User: Which surface of the target does this minibinder cover? The target is a DUF2795 domain-containing protein from Pseudonocardiaceae, possibly just one domain of it.

Target: MADTSTAPVTVPEFCVHVENAFVVDRPRVADLLNAALASQARPAVFAALNRLPDRRFESLMEVLSELPDVSFGSEAP

Starting binder, 75 residues: SALDGYTVEFMLMIRFKSGSYRLFPGNPAEYASPAERLAVAEKALAAGKHRAQVVIEKKDDYDLELWVAIKPKPQ

Computed backbone of the complex, before any changes:
Amino acid sequence: MADTSTAPVTVPEFCVHVENAFVVDRPRVADLLNAALASQARPAVFAALNRLPDRRFESLMEVLSELPDVSFGSEAP
Amino acid sequence: SALDGYTVEFMLMIRFKSGSYRLFPGNPAEYASPAERLAVAEKALAAGKHRAQVVIEKKDDYDLELWVAIKPKPQ
Repeated sequence: MADTSTAPVTVPEFCVHVENAFVVDRPRVADLLNAALASQARPAVFAALNRLPDRRFESLMEVLSELPDVSFGSEAP
Repeated sequence: SALDGYTVEFMLMIRFKSGSYRLFPGNPAEYASPAERLAVAEKALAAGKHRAQVVIEKKDDYDLELWVAIKPKPQ
């Protein structure tokens, strides 16, 4: 495990890796996974995506609504 | 208050024209009043949601958005 691979996924990190899926309309989990793969997301991002229901999503906010454990990360050290 | 029993967090996000998001590292309190921030959280909770966003500034190249997360307090 790398040091960054054990850190909790935050909303900004999740967005960076997943946002490109929304170039298509109403992406499904496979589209989100492909975006994360193309952006070389770390395993924790994939673990979060694997918790999603396999449905279409209207926006990144809707995806995050299914992932309450992905925090804003503003609680620093 | 309707938010009793919940933790409410705020964050600023930049949404570029491309659709990309970036964390805006400013303090939410400098960009939205306490009443504005609480109203967004209360509206989201009333709709059965635990996350929401609102555009607070529109610019030529991006929108500045207030993001809200509502979580039950730990037991």

Advisor: It covers a largely hydrophobic patch formed by the target's helical residues V11, P12, C15, L60, M61 and L64, along with E19 and a loop carrying F72. Every structure and every effect on binding described here comes from computational prediction, not measurement.

The binder lays its strands across this patch. Its M11, Y21, L23, Q53 and W67 meet the helices, its E9, M11 and A69 touch target F72, and its R51 hydrogen-bonds to the target backbone. Each mutant is built on and compared with the best design so far, called the template, and replacements are always in the binder.

User: Consider F16→L with Q53→K. Does the pair raise, lower or preserve binding?

Advisor: It raises predicted binding, and this mutant becomes the template. Position 16, in strand 1, has no lasting target contact with either side chain. In strand 3, K53 rests against target M61 as glutamine does. The contacts don't explain the gain, and neither replacement can be credited alone.

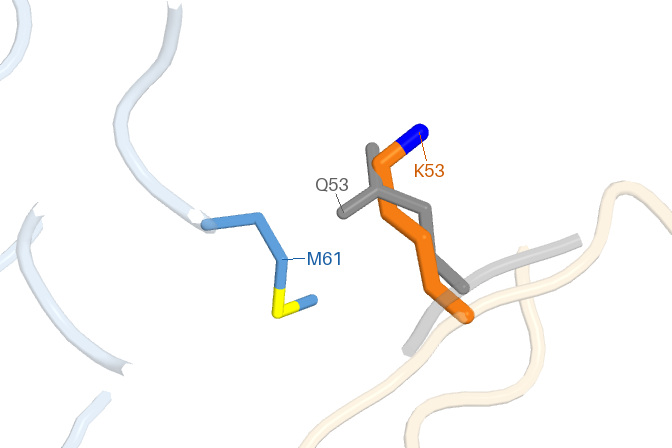
Q53→K beside target M61, with the old side chain in gray, the new one in orange and target residues in blue. These views use one predicted model apiece and draw its polar contacts as dashes; the text goes by what most predictions agree on, which may be fewer bonds.

User: Is H50→N likely to hurt the interaction?

Advisor: No, it is predicted to help, so N50 joins the template. In this binder loop, histidine touches target S65 and P68 and hydrogen-bonds to the S65 backbone. Asparagine gives up P68 here but keeps the S65 contacts and adds a hydrogen bond to the serine side chain. Its compact amide may suit this polar spot better.

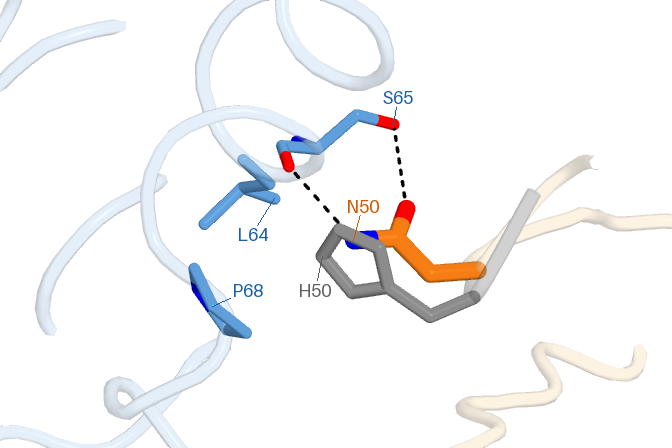
H50→N with target L64, S65 and P68.

User: Which direction does binding move with M11→A and M13→S?

Advisor: Sharply downward in the prediction, so the template stays. These strand 1 methionines cover nonpolar surface, M11 on target V11, P12 and F72, and M13 on target C15. The mutant cannot be placed reliably on the target. Alanine and serine are probably too short to fill that space, though their separate effects are unresolved here.

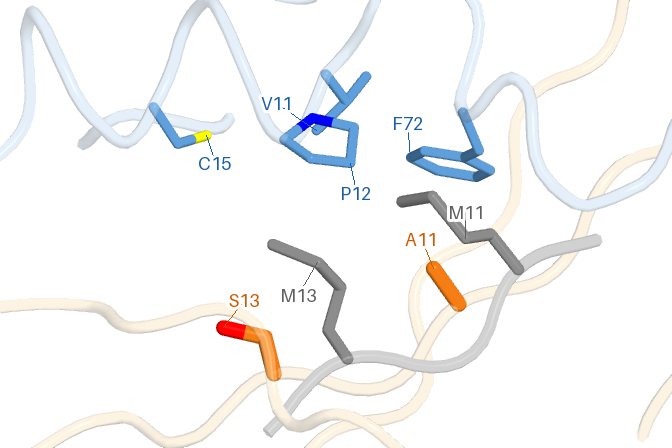
M11→A and M13→S with target V11, P12, C15 and F72.

User: With Y21→R and R51→A, is binding tightened or loosened?

Advisor: Greatly loosened, by the look of the prediction, and neither is kept. In the template, Y21 in strand 2 lies against target L60, and its backbone bonds to target E19. R51 in strand 3 reaches over target M61, L64 and S65 and bonds to the backbone of L64, L67 and V70. No dependable arrangement emerges for the mutant. Alanine cannot make those side-chain bonds and arginine lacks tyrosine's ring, so either could be responsible.

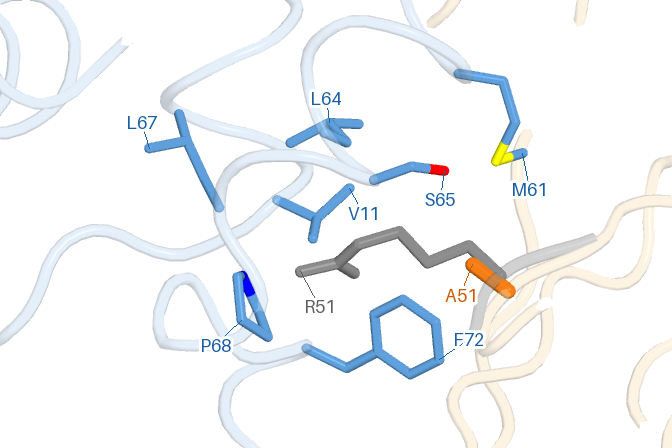
R51→A, laid onto the earlier design's pose, with target M61, L64, S65 and L67.

User: What happens to binding in the mutant with L3→I and K53→E?

Advisor: It is predicted to go up, and both enter the template. Loop position 3 makes no stable contact either way, and E53 leans on target M61 as lysine does. The differences lie mostly in strand 2: binder S20 now bonds to target N20, while binder Y21 pairs backbone to backbone with target E19 and touches target F22. Binder M11 loses target P12. A better-seated strand may explain the gain, but which replacement causes it is unclear.

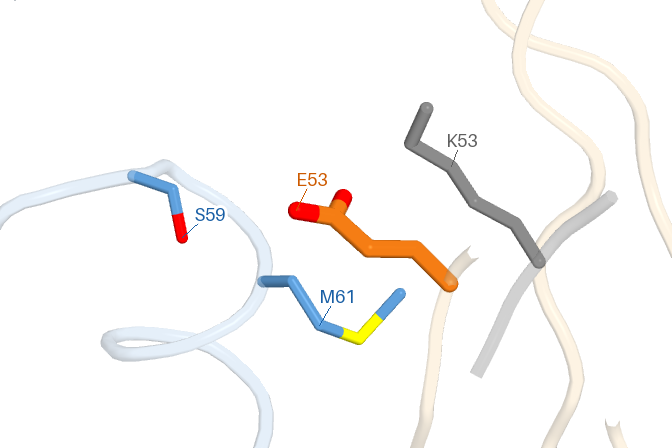
K53→E with target S59 and M61.

User: Consider E9→L with V68→I. Is binding raised, lowered or preserved?

Advisor: Predicted binding is lowered a great deal, so both are dropped. L9 in strand 1 keeps glutamate's contact with target F72 and adds target E75. Position 68 in strand 4 only grazes F72 before and after, and binder N50 loses a contact with target P68 that the current template has. These small changes don't account for so large a fall.

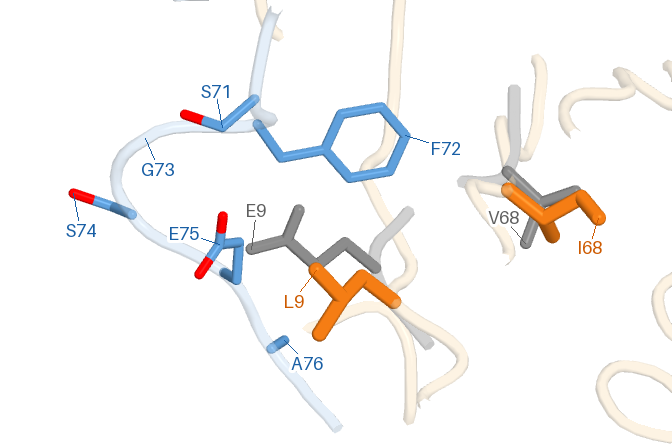
E9→L and V68→I with the target stretch from S71 to A76.

User: Is M11→A on its own likely to hurt the interaction?

Advisor: Yes, it is expected to hurt, and methionine stays. M11 spans target V11 and F72, whereas alanine reaches only F72. The binder shifts: its M13 leaves target C15, its S20 switches from target N20 to E19, and its Y21 gains target C15 but loses the backbone pairing with E19. Methionine's length seems to help hold the strands in position.

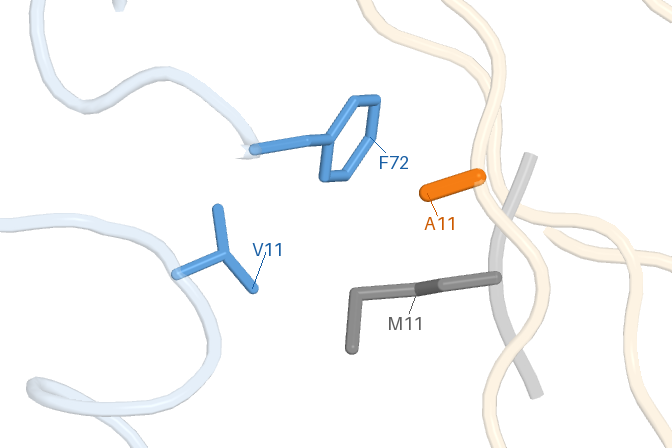
M11→A with target V11 and F72.

User: Which direction does binding move with V8→F and E9→R?

Advisor: Far downward, as modelled, leaving the template unchanged. Position 8 in strand 1 has no persistent contact in either form. R9 still touches target F72 and adds a bond to the target G73 backbone. Binder M11 regains target P12, but strand 2 loses its bond to target N20, its backbone pairing with E19 and its contact with F22. Those losses may outweigh the new bond.

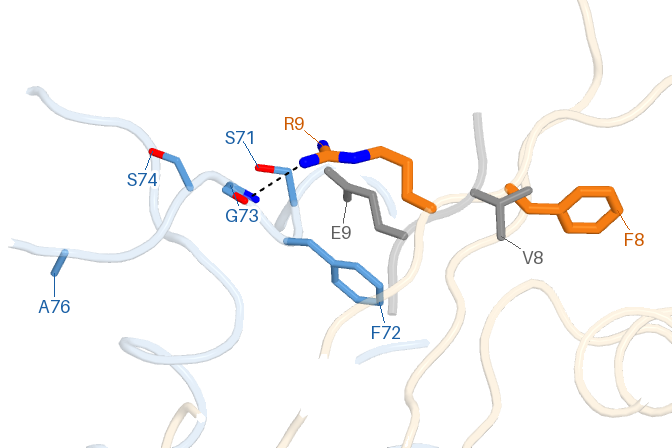
E9→R and V8→F with target S71, F72, G73 and S74.

User: With R51→Y, is binding tightened or loosened?

Advisor: Loosened severely, according to the prediction, so arginine stays. Tyrosine covers target M61, L64 and F72 as arginine does, and adds S65. What disappears is the hydrogen bonding to the target backbone, at L67, P68 and V70 in this template. Arginine can donate to several carbonyls at once, and packing alone apparently cannot substitute for that.

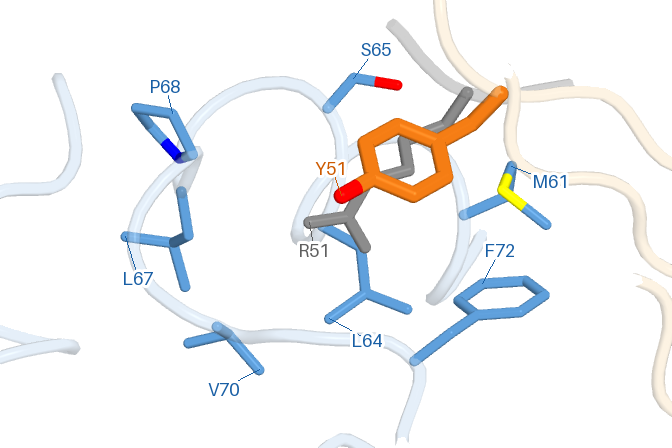
R51→Y with target M61, L64, L67, P68, V70 and F72.

User: What happens to binding in the R37→M mutant?

Advisor: Computed binding goes down steeply, and the mutant is set aside. Neither residue at this helix 1 position has a regular target partner. Even so, strand 2 again loses target N20, F22 and the E19 backbone pairing, while binder M11 regains target P12. An indirect effect through the binder's fold is possible, but direct contacts offer no explanation.

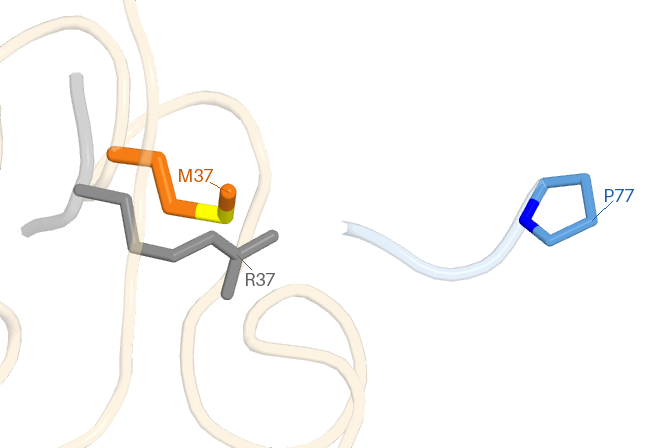
R37→M with target P77.

User: Consider S20→G with Y21→K. Do they raise, lower or preserve binding?

Advisor: They lower predicted binding greatly and are not carried forward. Binder S20 bonds to target N20, and Y21 lies against target E19, F22 and L60, bonding to the backbones of E19 and L60. Glycine and lysine merely brush E19. Binder R22 also loses its bond to target N20, and new backbone bonds elsewhere don't appear to compensate. Losing the ring and making the strand more flexible could both contribute.

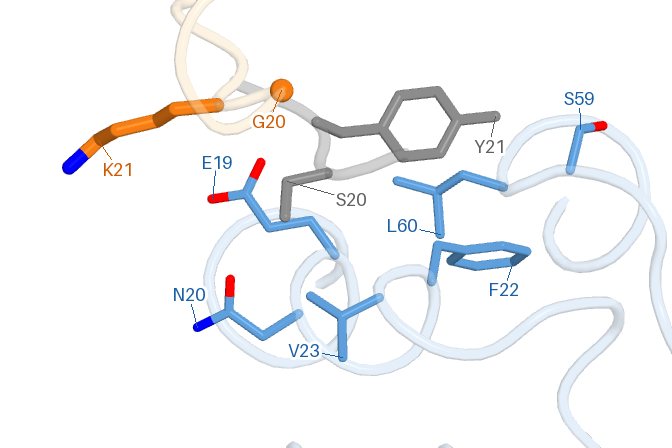
Y21→K and S20→G with target E19, N20, F22 and L60.

User: Is K58→D likely to hurt the interaction?

Advisor: Yes, the prediction is that it hurts badly, so lysine remains. Position 58 in strand 3 holds no sustained contact before or after. Yet the binder moves, with its M13 leaving target C15 and strand 2 losing the N20 bond and E19 backbone pairing. Aspartate is generally a poor strand former, which might matter, but the cause is uncertain.

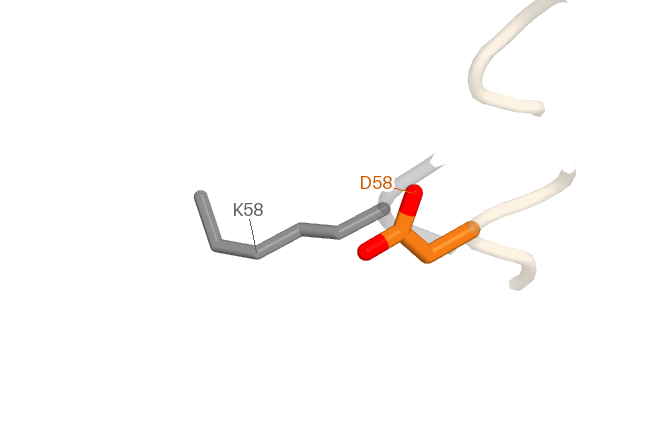
K58→D, with no target residue near enough to be drawn.

User: Which direction does binding move with M11→R and E65→D?

Advisor: Steeply downward in the prediction, and the template holds. R11 keeps target F72 but leaves V11, reaching instead to target E75 and the G73 backbone. The binder shifts, again losing its M13 contact with target C15 and the backbone pairing with target E19. A charged side chain probably suits methionine's nonpolar site poorly. Position 65 in strand 4 has no stable contact either way, though it could contribute indirectly.

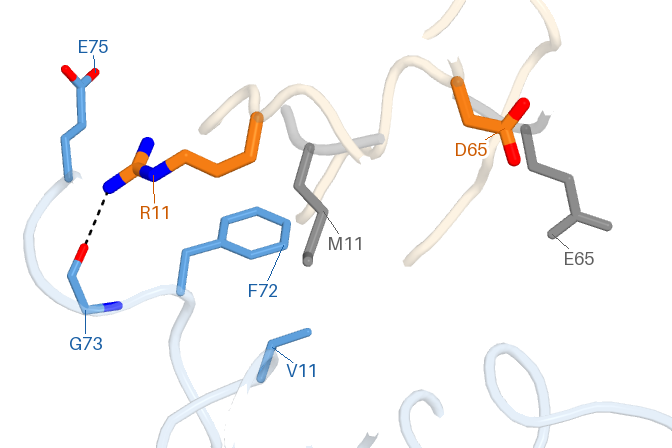
M11→R and E65→D with target V11, F72, G73 and E75.

User: With Y21→I and R51→I, is binding tightened or loosened?

Advisor: Much loosened, as computed, so both are discarded. The mutant has no trustworthy placement to inspect. Isoleucine is hydrophobic, but it offers neither Y21's broad ring against target F22 and L60 nor R51's hydrogen bonds to the target loop. Either loss could matter.

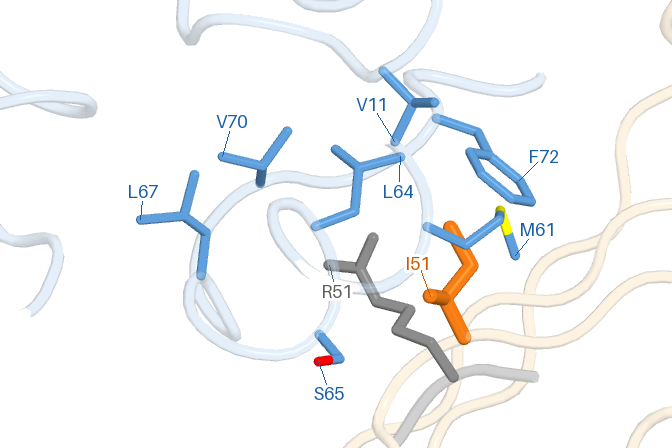
R51→I with target M61, L64, L67, V70 and F72.

User: What happens to binding when M11→A comes with S33→T?

Advisor: It is expected to go down a long way, and neither is adopted. A11 keeps target F72 and loses V11, with the same rearranged contacts at binder M13, S20 and Y21 as for M11→A alone. Loop position 33 makes no consistent contact as serine or threonine, so the contacts leave the larger drop unexplained.

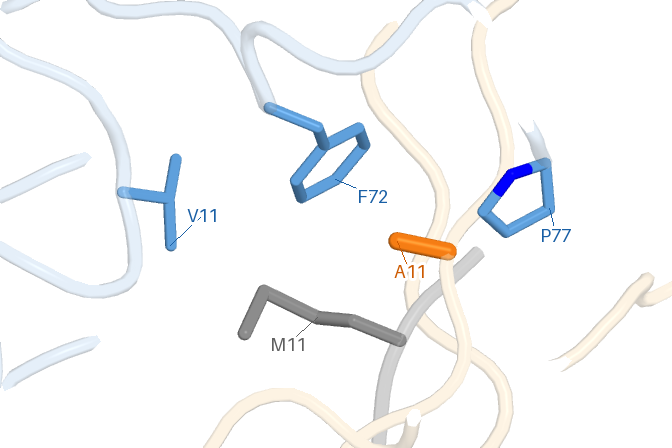
M11→A with target V11, F72 and P77.

User: Consider V8→W. Does it raise, lower or preserve binding?

Advisor: It lowers modelled binding, and valine stays. Neither side chain settles against the target, so the contacts give no reason. The small, branched valine may simply fit strand 1 better than a bulky ring.

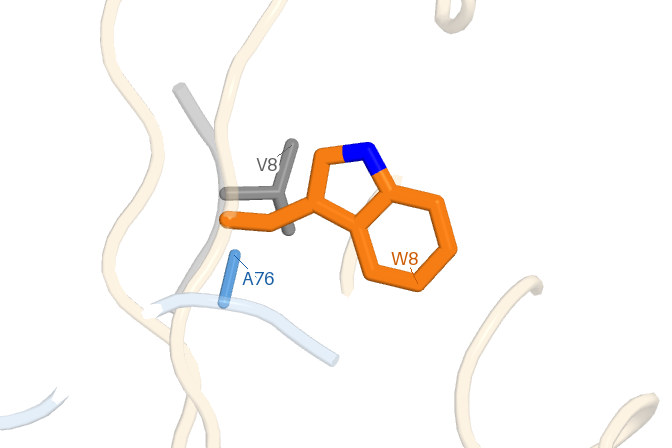
V8→W with target A76.

User: Are E9→Y and Y21→K together likely to hurt the interaction?

Advisor: Yes, they are predicted to hurt it severely, and the template is retained. Binder E9 normally touches target F72, while Y21 covers target F22 and L60. How the mutant sits is too uncertain to assign contacts. Losing the ring at 21 is a plausible cause, as in the other mutants there, but E9→Y may share the blame.

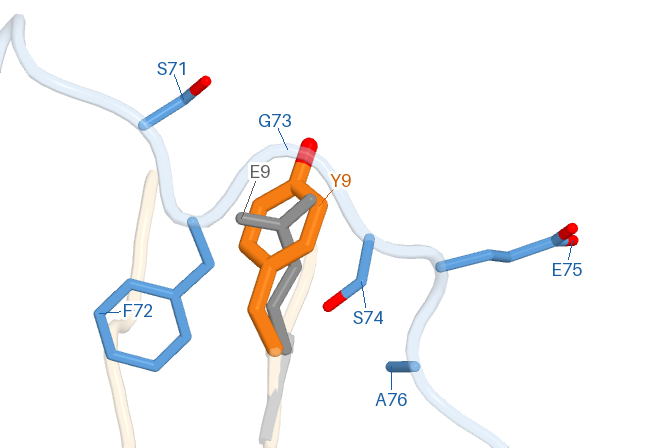
E9→Y, laid onto the earlier design's pose, with target residues S71 to A76.

User: Which direction does binding move with E53→R?

Advisor: Strongly downward, by prediction, so glutamate is kept. Arginine still rests on target M61, but binder M13 loses target C15, strand 2 loses the N20 bond and E19 backbone pairing, and binder E9 ends up near the similarly charged target E75. Positive charge alone is a doubtful explanation, since lysine here is part of an earlier improvement. Arginine's bulkier tip may alter how the binder sits.

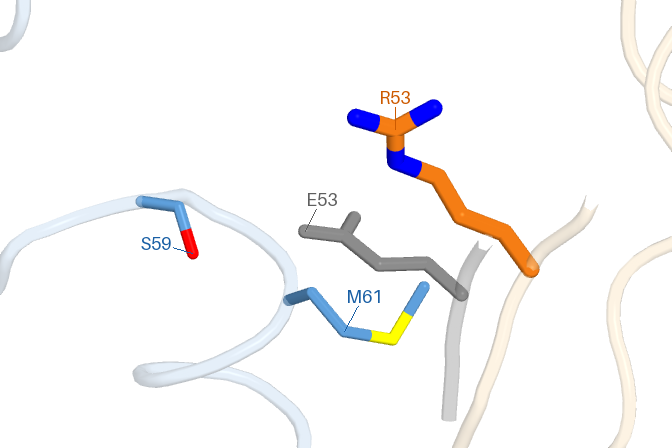
E53→R with target S59 and M61.

User: With W67→Y, is binding tightened or loosened?

Advisor: Loosened drastically, by the look of the prediction, and tryptophan stays. From strand 4, W67 touches target V11, C15, L60, M61, L64 and F72, bridging the helices and the loop. With tyrosine, no convincing complex emerges. The smaller, more polar ring probably cannot fill this hydrophobic centre.

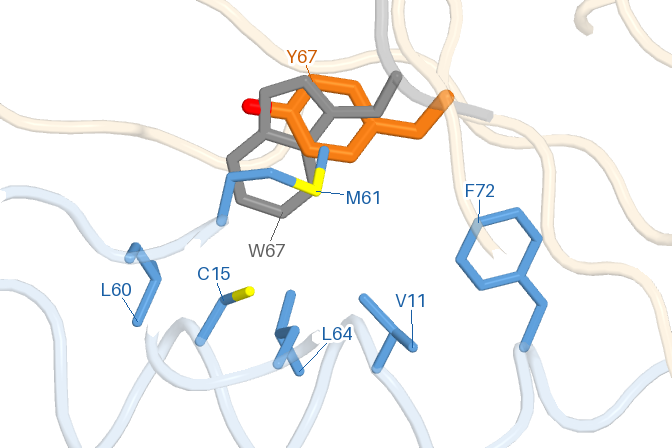
W67→Y with target V11, C15, L60, M61, L64 and F72.

User: Which design is best overall?

Advisor: The template carrying L3→I, F16→L, H50→N and Q53→E, the last reached by way of lysine. Its predicted binding is far better than the starting binder's, and its interface is modelled with confidence.

Final binder: SAIDGYTVEFMLMIRLKSGSYRLFPGNPAEYASPAERLAVAEKALAAGKNRAEVVIEKKDDYDLELWVAIKPKPQ

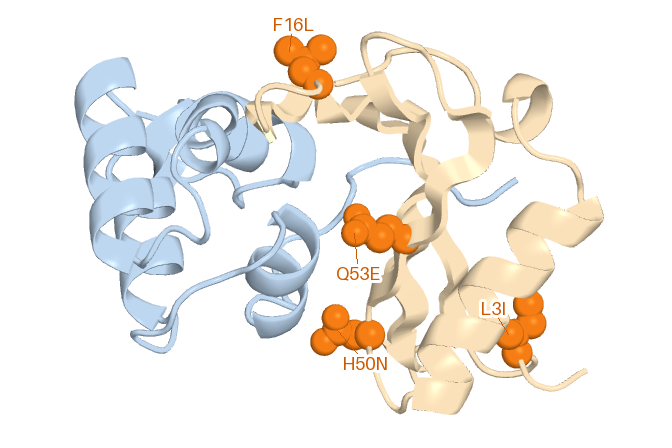
The whole final complex, with the target in pale blue, the binder in pale orange and side chains that differ from the start as orange spheres.

User: What does this target want from a binder?

Advisor: The predictions favor a hydrophobic centre flanked by hydrogen bonds. Single replacements give the clearest support for tryptophan at binder position 67 to fill the centre, arginine at 51 to bond to the target loop's backbone, and a long nonpolar methionine at 11 to span target V11 and F72. They also favor asparagine over histidine at 50, beside target S65, and glutamate over arginine at 53, beside target M61.

Along strand 2, the favored arrangement has Y21 pairing with the target E19 backbone and covering F22 and L60, S20 bonding to target N20, and R22 forming a salt bridge with target E19. Binder M13 and L23 cover target C15 and P12, while binder E9 and A69 meet target F72. Preferences at these positions are less certain, since they change only in pairs or not at all.

The predictions disfavor shrinking the central side chains, putting charge at 11 or 21, and trading R51's hydrogen bonds for packing. They also argue against treating positions outside the interface as free to change, since V8→W, R37→M and K58→D each weaken predicted binding.